The target was a DUF6894 domain-containing protein from Bradyrhizobium.

Target sequence: MPRYYFDLRDDTGVALDEEGLELASSRAVQAEAAKSVADMARDAIVSAPAAGGRQSMAIDVRDARGPVMQVNFSFAIETFRTPSTSRDH

Starting antibody Fv, numbered sequentially along each chain: VH: EVQLVQSGAEVKKPGESLKISCKGSGYNQRYYWVGWVRQMPGKGLEWMGMILPRNSYTYYSEKFKVQVTISADKSISTAYLQWSSLKASDTAMYYCARGGPHKRRPLKYWGQGTLVTVSS VL: DIVMTQTPLSLSVTPGQPASISCRSSQSLVDSEGRTYLHWYLQKPGQSPQLLIYEVSNRFSGVPDRFSGSGSGTDFTLKISRVEAEDVGVYYCMQSLEYPYTFGQGTKVEIK

Modelled complex:
């Protein structure tokens, strides 16, 4: 069963997947990459400044022969009016 | 190379607080899950929980959830295990271990351990 | 919690002879994608645990090929083809399929 490596990339750098995962299908590879980038995106969105610029992140998938796919995510938050602070959450 | 260096041995009395540390080097620890494992004298290994320093997201074994706090300072590549009030039953060796950037990966690199002795 | 049960709990081996350690989980360690989250560790006397085998059968970097892992579902085996003096210590299986991660009780291997 082929082994695939899922490196995490964002604006601050790259974290290498050192052991990888044995996966039997390209669908499983894409699903794993998608789950991983979604985890990164959730963290980045909830911690983003309200008027921040674009942020980018990706999962770089590789195997023994080199790059296989990259799943990208980028976002920006545009604030048109500052939310009221008169109500507690 | 990849190394995890833990703080030194501790001798404490019941009721005292304690925070032990696990510093990673040779990699950017903020992106890697760091777990804590207890070994009571003469006993086996027990997984206590883990943290991802990037977002401070933390998983605890239910057994340890109210007994300890797991935290991290990603700016200095350090994870922590702390007690607000130690008990004699906390006497054990405590290991930190690094997994990967993803969940459910093996604990690949281990610290040297911190012996905590709690006695009156 | 997934319970991991090792047998035997203690094993005395003549140098150069094979050794075999069994690990059984209380439920399947296979996820929906067919991956199996079973790992083996060795704790040599006075040392930290070290990873030997990950995902059933993959040797970690620097682990001699006399160590091999096998099994599926709930039943797993670690084999040492020829036990050497440096192989003494306590062997643990661990599952990482779900939280909390859990270890077996350990198997102490010693030379007789």
């Amino acid at each position: 069963m082929p082994r695939y490596y899922f490196d995490l990339r964002d604006d601050t750098g790259v974290a290498l997947d050192e052991e990888g995962l044995e996966l039997a299908s390209s669908r499983a590879v894409q699903a794993e990459a998608a789950k991983s980038v979604a985890d990164m995106a959730r963290d980045a969105i909830v911690s983003a400044p309200a008027a921040g610029g674009r942020q980018s992140m990706a999962i770089d998938v590789r195997d023994a022969r080199g790059p296989v796919m990259q799943v990208n995510f980028s976002f920006a938050i545009e604030t048109f009016r500052t939310p009221s602070t008169s109500r507690d959450h | 190379e990849v190394q995890l260096v833990q703080s030194g041995a501790e001798v404490k009395k019941p009721g005292e607080s304690l925070k032990i540390s696990c510093k990673g080097s040779g990699y950017n620890q903020r992106y890697y899950w760091v777990g804590w494992v207890r070994q009571m004298p003469g006993k086996g290994l027990e997984w206590m929980g883990m943290i991802l320093p990037r977002n401070s997201y933390t998983y605890y074994s239910e057994k340890f959830k109210v007994q300890v706090t797991i935290s991290a300072d990603k700016s200095i590549s350090t994870a922590y295990l702390q007690w607000s009030s130690l008990k004699a039953s906390d006497t054990a060796m405590y290991y930190c271990a690094r997994g990967g950037p993803h969940k459910r990966r093996p604990l690949k690199y281990w610290g040297q351990g911190t012996l905590v002795t709690v006695s009156s | 919690d997934i319970v991991m049960t090792q047998t035997p709990l203690s094993l005395s081996v003549t140098p150069g002879q094979p050794a075999s350690i069994s690990c059984r989980s209380s439920q399947s360690l296979v996820d929906s994608e067919g991956r199996t989250y079973l790992h083996w560790y060795l704790q040599k006397p006075g040392q930290s645990p070290q990873l030997l085998i990950y995902e059933v059968s993959n040797r970690f970097s620097g682990v001699p090929d006399r160590f091999s892992g096998s099994g599926s579902g709930t039943d797993f085996t670690l084999k040492i083809s020829r036990v050497e003096a440096e192989d003494v210590g306590v062997y643990y299986c661990m599952q990482s399929l779900e939280y909390p991660y859990t270890f077996g009780q350990g198997t102490k291997v010693e030379i007789k």

All structures, and the effect of every sequence change, were predicted computationally rather than measured.

The first candidate carried heavy-chain H102→F in CDR-H3, and the predicted verdict was an impaired binder. The histidine had hydrogen-bonded to target S36 and the F6 backbone while resting against F6, L8 and D17. Phenylalanine touched F6 and S36 but lacked the ring nitrogens for those bonds, a loss that apparently went uncompensated.

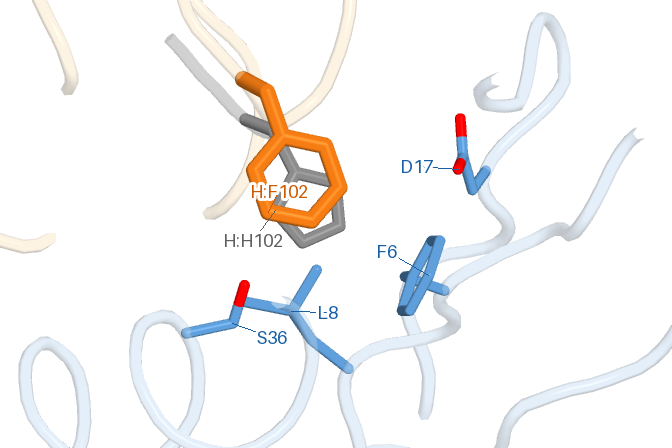
Heavy-chain H102→F near target F6, L8, D17 and S36, with the old side chain gray, the new one orange and target residues blue. Here and below, any dashes link polar atoms that lie close in one sampled model; the text follows the consensus of the predictions, so the two can differ.

Predicted binding by the candidate with heavy-chain R98→K, P106→Y and K108→D trailed far behind that of the parent. Within CDR-H3, R98 had formed a salt bridge with target E18, K108 had paired with E18 and E19, and P106 had grazed E19. No reliable complex was obtained. Aspartate may have been repelled by the glutamates, although its effect was not isolated.

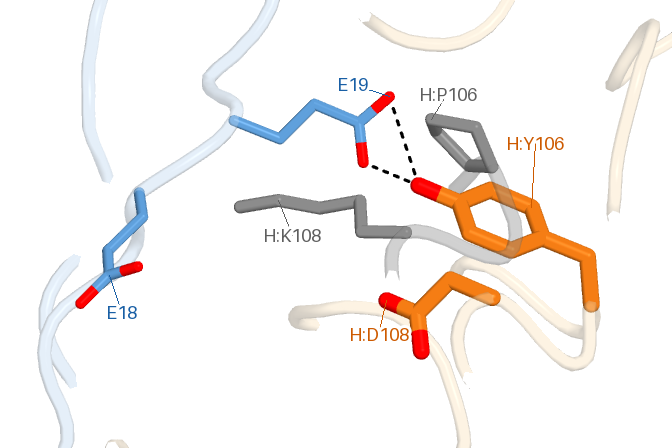
Heavy-chain K108→D and P106→Y with target E18 and E19.

Benchmarked against the parent, heavy-chain Y32→N, R105→K and K108→L together ranked lower for predicted binding. Y32 in CDR-H1 had contacted target A15 and the L16 backbone, while R105 had paired with target D17 and lain against L21. The new pose was uncertain, but leucine could not have reproduced the ionic contacts of K108.

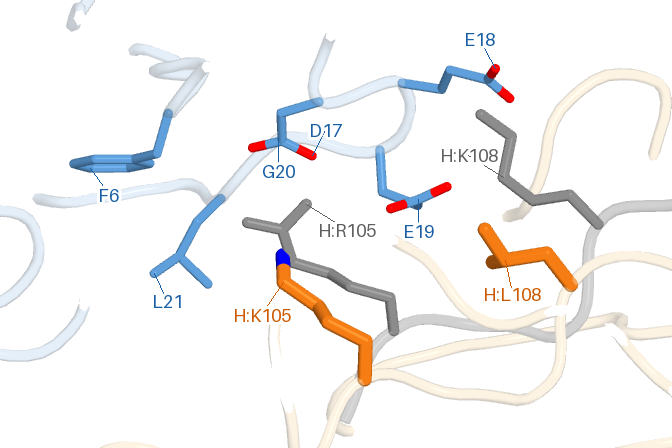
Heavy-chain R105→K and K108→L with target D17, E18, E19 and L21.

Against the target, a candidate combining heavy-chain H102→F and K108→L with light-chain E33→N was predicted to perform worse than the parent. E33 in CDR-L1 had only brushed target A28, whereas the heavy-chain replacements removed polar partners of target S36, E18 and E19. The antibody could not be placed with confidence, leaving its new contacts unknown.

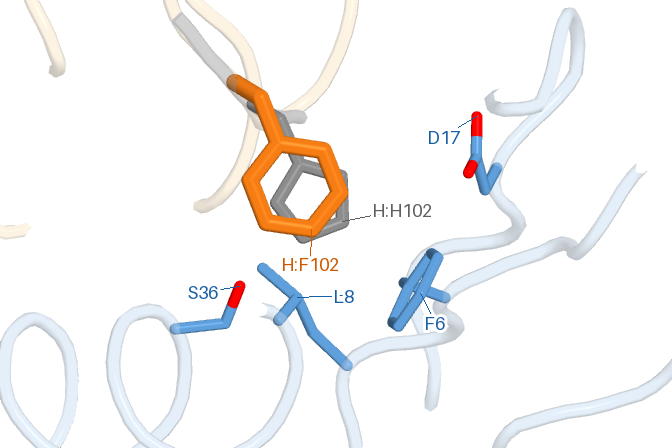
Heavy-chain H102→F with target F6, L8, D17 and S36.

When it came to heavy-chain H102→F, R105→K and K108→L, modelled binding got worse. Lysine preserved the charge facing target D17, but the hydrogen-bonding ring at 102 and the charge at 108 were again absent. No dependable pose emerged to show which change mattered.

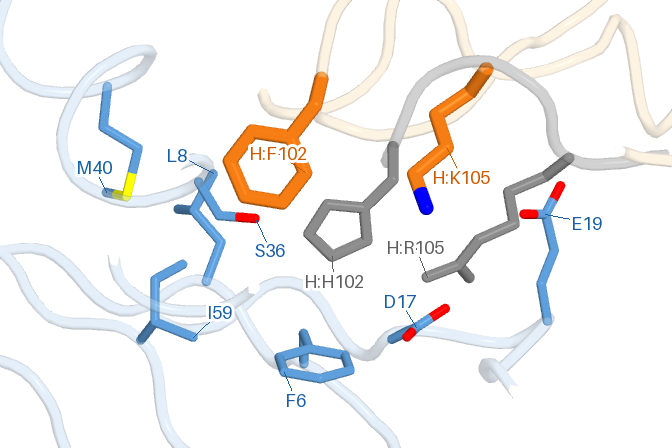
Heavy-chain H102→F and R105→K with target F6, D17, E19 and S36.

The main finding for heavy-chain Y32→M, R98→N and H102→L was a weaker predicted interaction. The original side chains had bonded to the target's L16 backbone, E18, and S36 and the F6 backbone, respectively. Losing these polar anchors was a plausible cause, though the complex was too uncertain to inspect.

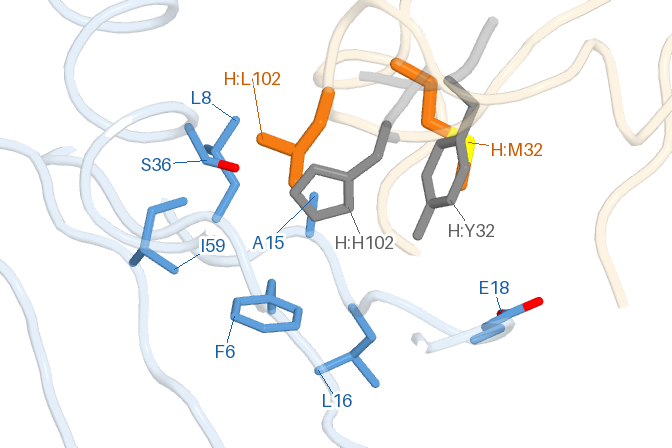
Heavy-chain H102→L and Y32→M with target F6, A15, L16 and S36.

For heavy-chain Y31→H and R105→I with light-chain R35→K, the computed verdict was a severely impaired binder. Y31 in CDR-H1 had hydrogen-bonded to target T12 and leaned on A15, and R35 in CDR-L1 had engaged target L21 and E32. Isoleucine at 105 could not pair with target D17, but no trustworthy pose was available, and the loss could not be assigned to one replacement.

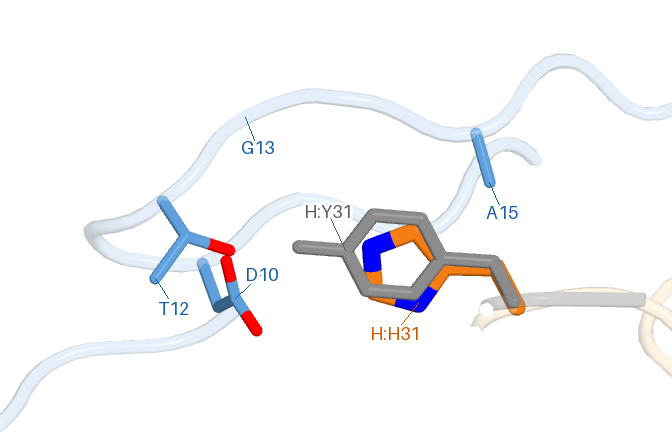
Heavy-chain Y31→H, laid onto the parent's pose, with target D10, T12, G13 and A15.

Expected binding by the candidate with heavy-chain K103→H and P106→R and light-chain E33→Y fell short of the parent's. All the original residues had made only marginal contact. H103 remained marginal, R106 formed a salt bridge with target E19, and Y33 settled against target A31 and K35. Light-chain D31 and Y37 also gained polar contacts with target K35. These apparent gains did not explain the outcome.

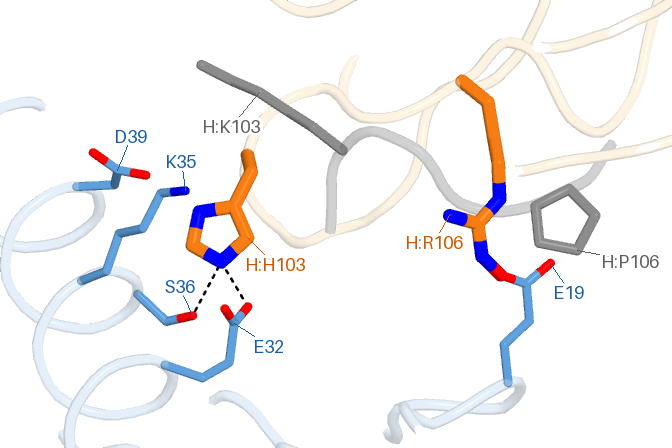
Heavy-chain K103→H and P106→R with target E19, S36 and D39.

Compared with the parent, heavy-chain R54→H in CDR-H2 ranked about equally for predicted binding. Arginine had skimmed target L8 and M40, whereas histidine hydrogen-bonded to D10 and T12. Other packing rearranged, with heavy-chain Y31 reaching target V14, heavy-chain P101 leaving target L8 and light-chain Y54 leaving target E19. Gains and losses may have cancelled, and the starting design remained the parent.

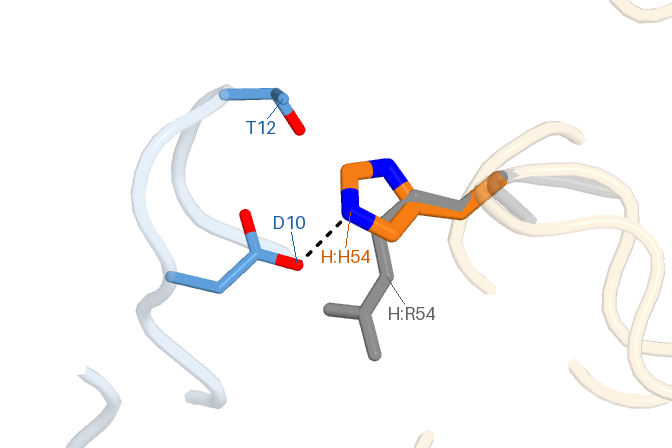
Heavy-chain R54→H with target D10 and T12, the parent laid onto the new pose.

Light-chain R35→V was predicted to perform far better against the target than the parent. Valine gave up the salt bridge to target E32 but stayed against L21, suggesting that a compact nonpolar side chain suited this leucine better than a long, charged one. Elsewhere, heavy-chain Y57 and K103 gained contact with target V46 and D39, respectively. The improvement came despite heavy-chain H102 leaving target L8 and light-chain D31 approaching the similarly charged target E32. This candidate became the parent.

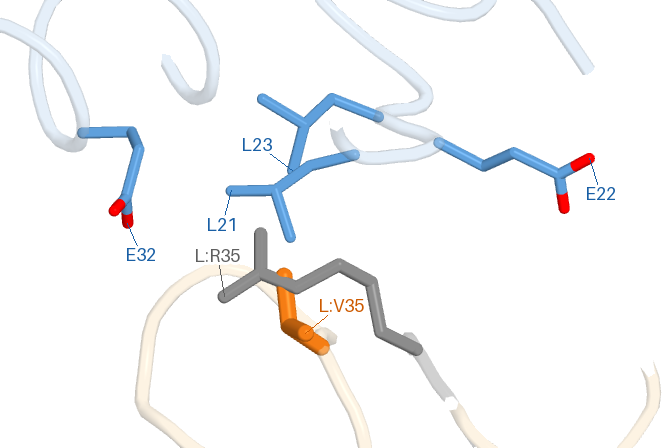
Light-chain R35→V with target L21, E22, L23 and E32.

With heavy-chain Y31→L, N55→Q and P106→Y, computed binding got much worse. In the new parent, Y31 had nestled among target L8, D10, G13 and A15, hydrogen-bonding to D10, T12 and the G13 backbone. N55 in CDR-H2 had bonded to the target D43 backbone, and P106 had scarcely reached target E19. Loss of the tyrosine's ring and hydroxyl probably contributed, but the candidate gave no reliable pose.

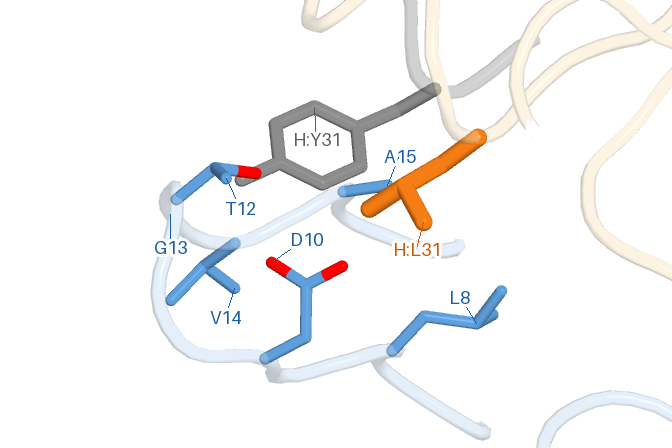
Heavy-chain Y31→L with target L8, D10, T12, G13 and A15.

The net effect of heavy-chain Y32→F, Y57→A and P101→I was to strengthen the predicted interaction. The ring at 32 shifted from target A15 to E18, and A57 in CDR-H2 kept target D43 while releasing V46. In CDR-H3, I101 lay against target A15 and D17, where proline had met L8 and A15. An unfavorable approach of light-chain E55 to target E19 also disappeared. Better fit along this stretch of the target may have helped, and all three replacements were carried forward.

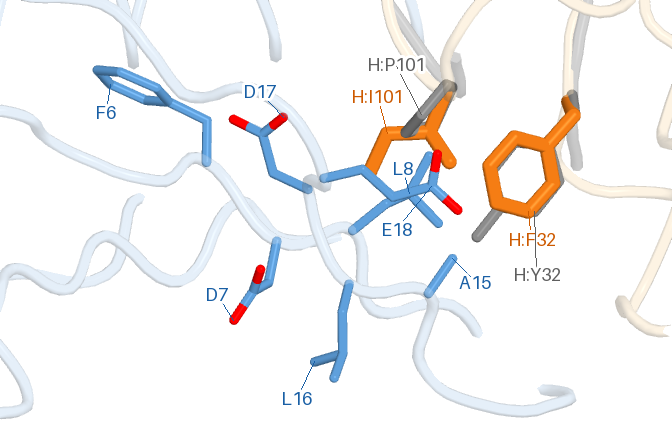
Heavy-chain P101→I and Y32→F with target L8, A15, D17 and E18.

Heavy-chain Y59→K in CDR-H2 was judged by the prediction to give a roughly equivalent binder. Tyrosine had hydrogen-bonded to target D43, and lysine made no lasting contact despite its complementary charge. The bond therefore seemed dispensable, but the parent was retained.

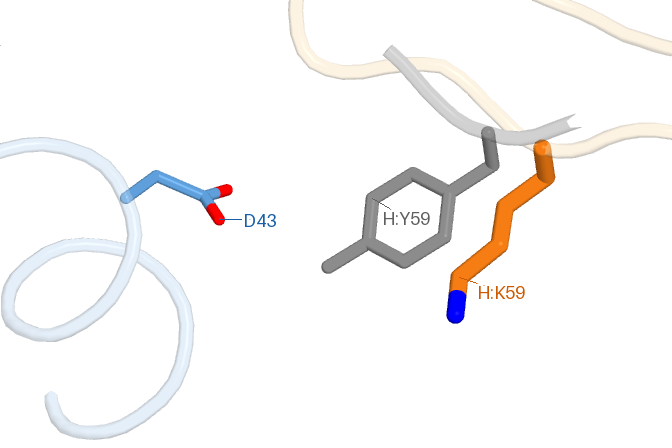
Heavy-chain Y59→K with target D43.

Modelled binding by the candidate with heavy-chain F32→Y, K103→N and P106→N lagged far behind the parent's. The restored tyrosine only grazed target L16 and E18, and N103 lost the salt bridge that lysine had made with target D43. N106 hydrogen-bonded to target E19, where proline had packed, while heavy-chain R105 lost its salt bridge to that glutamate. The missing ionic contacts may have outweighed the new bond.

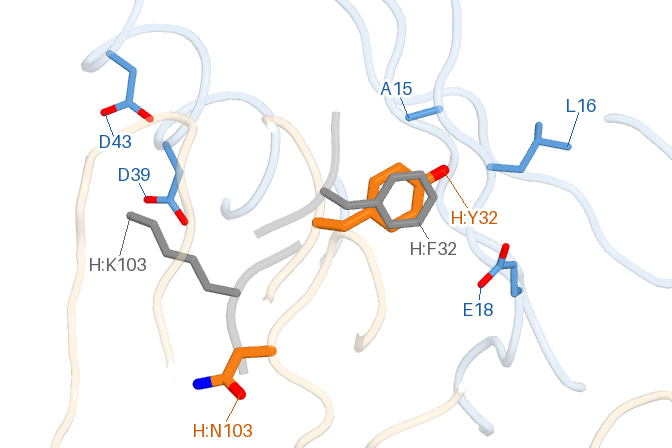
Heavy-chain F32→Y and K103→N with target L16, E18, D39 and D43.

Set against the parent, heavy-chain H102→F and Y109→P with light-chain E33→N ranked higher for predicted binding. F102 traded the hydrogen bond to the target F6 backbone for a largely hydrophobic site formed by F6, S36, M40 and I59. P109 in CDR-H3 gave up a faint contact with target E18. E33 had paired with target K35 but sat close to E32, whereas neutral N33 hydrogen-bonded to E32 and touched L23. Fuller packing and reduced repulsion were both plausible causes. Since H102→F alone had hurt the starting design, where it did not pack against M40 or I59, its value may have depended on the surrounding sequence. This candidate became the parent.

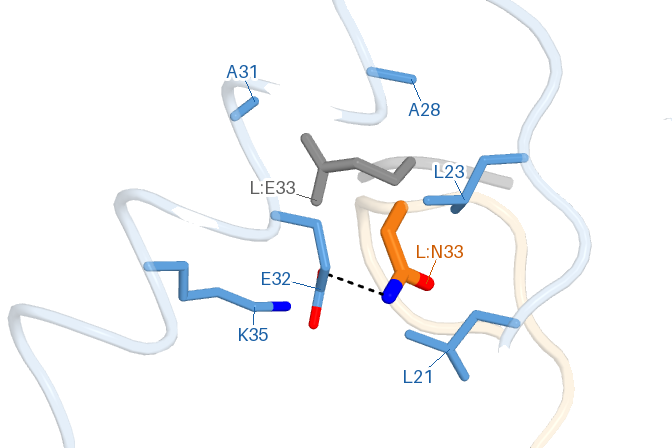
Light-chain E33→N with target L23, A28, A31, E32 and K35.

Against the target, heavy-chain R30→S with light-chain N33→D and Y54→P was expected to perform worse than the parent. S30 in CDR-H1 lost the hydrogen bond to target T12, and P54 in the framework lost contact with target E19. D33 gained a salt bridge to target K35 but put a negative charge back beside E32. These costs apparently exceeded the gains, which included heavy-chain R104 pairing with target D39 in place of heavy-chain K103.

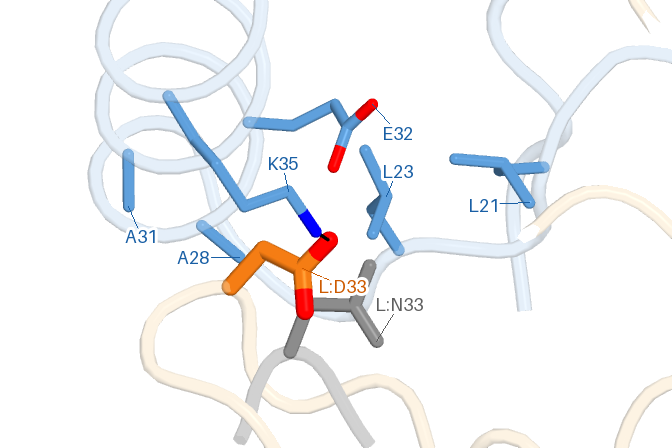
Light-chain N33→D with target L23, E32 and K35.

As for heavy-chain F102→H with light-chain N33→E and V35→I, predicted binding declined. Histidine recovered its bond to the target F6 backbone but lost S36, M40 and I59. Glutamate again paired with target K35 while lying close to E32, and isoleucine added target L23 to its contact with L21. The result was consistent with a benefit from F102, N33 or both, although a penalty from isoleucine could not be excluded. The parent was kept.

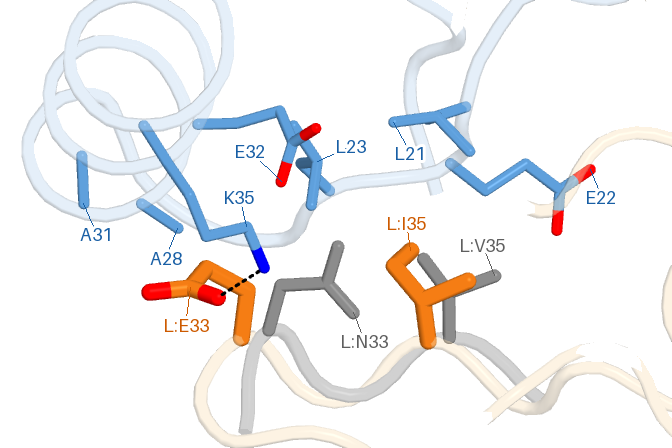
Light-chain N33→E and V35→I with target L21, L23, E32 and K35.

The best design carried heavy-chain Y32→F, Y57→A, P101→I, H102→F and Y109→P with light-chain E33→N and R35→V. Its interface was modelled with confidence, and its predicted binding far surpassed that of the starting design.

Final sequence: VH: EVQLVQSGAEVKKPGESLKISCKGSGYNQRYFWVGWVRQMPGKGLEWMGMILPRNSATYYSEKFKVQVTISADKSISTAYLQWSSLKASDTAMYYCARGGIFKRRPLKPWGQGTLVTVSS VL: DIVMTQTPLSLSVTPGQPASISCRSSQSLVDSNGVTYLHWYLQKPGQSPQLLIYEVSNRFSGVPDRFSGSGSGTDFTLKISRVEAEDVGVYYCMQSLEYPYTFGQGTKVEIK

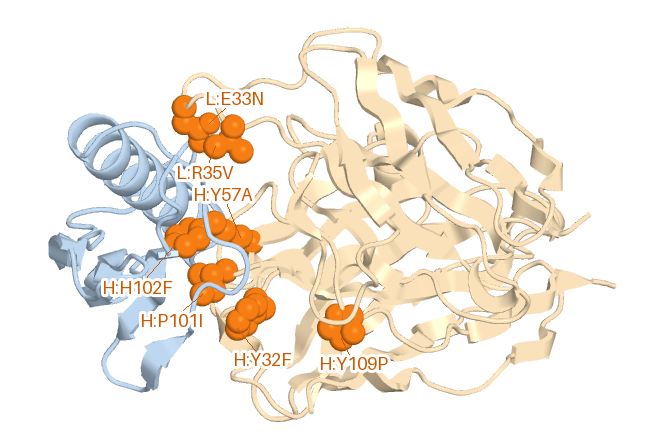
The final complex, with the target pale blue, the antibody pale orange and side chains that differ from the start as orange spheres.

Overall, the predictions favored a positively charged CDR-H3, with heavy-chain R98, R105 and K108 facing the target's acidic D17–E19 loop and heavy-chain K103 facing helical D39 and D43. They also favored a hydrogen-bonding aromatic, heavy-chain Y31, beside target D10, T12 and G13. Every candidate that altered these positions fared worse, although each carried several replacements.

Around these polar anchors, the preferred side chains were nonpolar. The clearest case was light-chain V35 against target L21, the only gain isolated to a single replacement. Heavy-chain F32 and I101 near target A15, and heavy-chain F102 against target F6, M40 and I59, were favored in combination with other changes, as was a neutral amide at light-chain 33. The predictions argued against removing or reversing the CDR-H3 charges, placing an acid at light-chain 33 beside target E32, and assuming that an added salt bridge would by itself improve a design.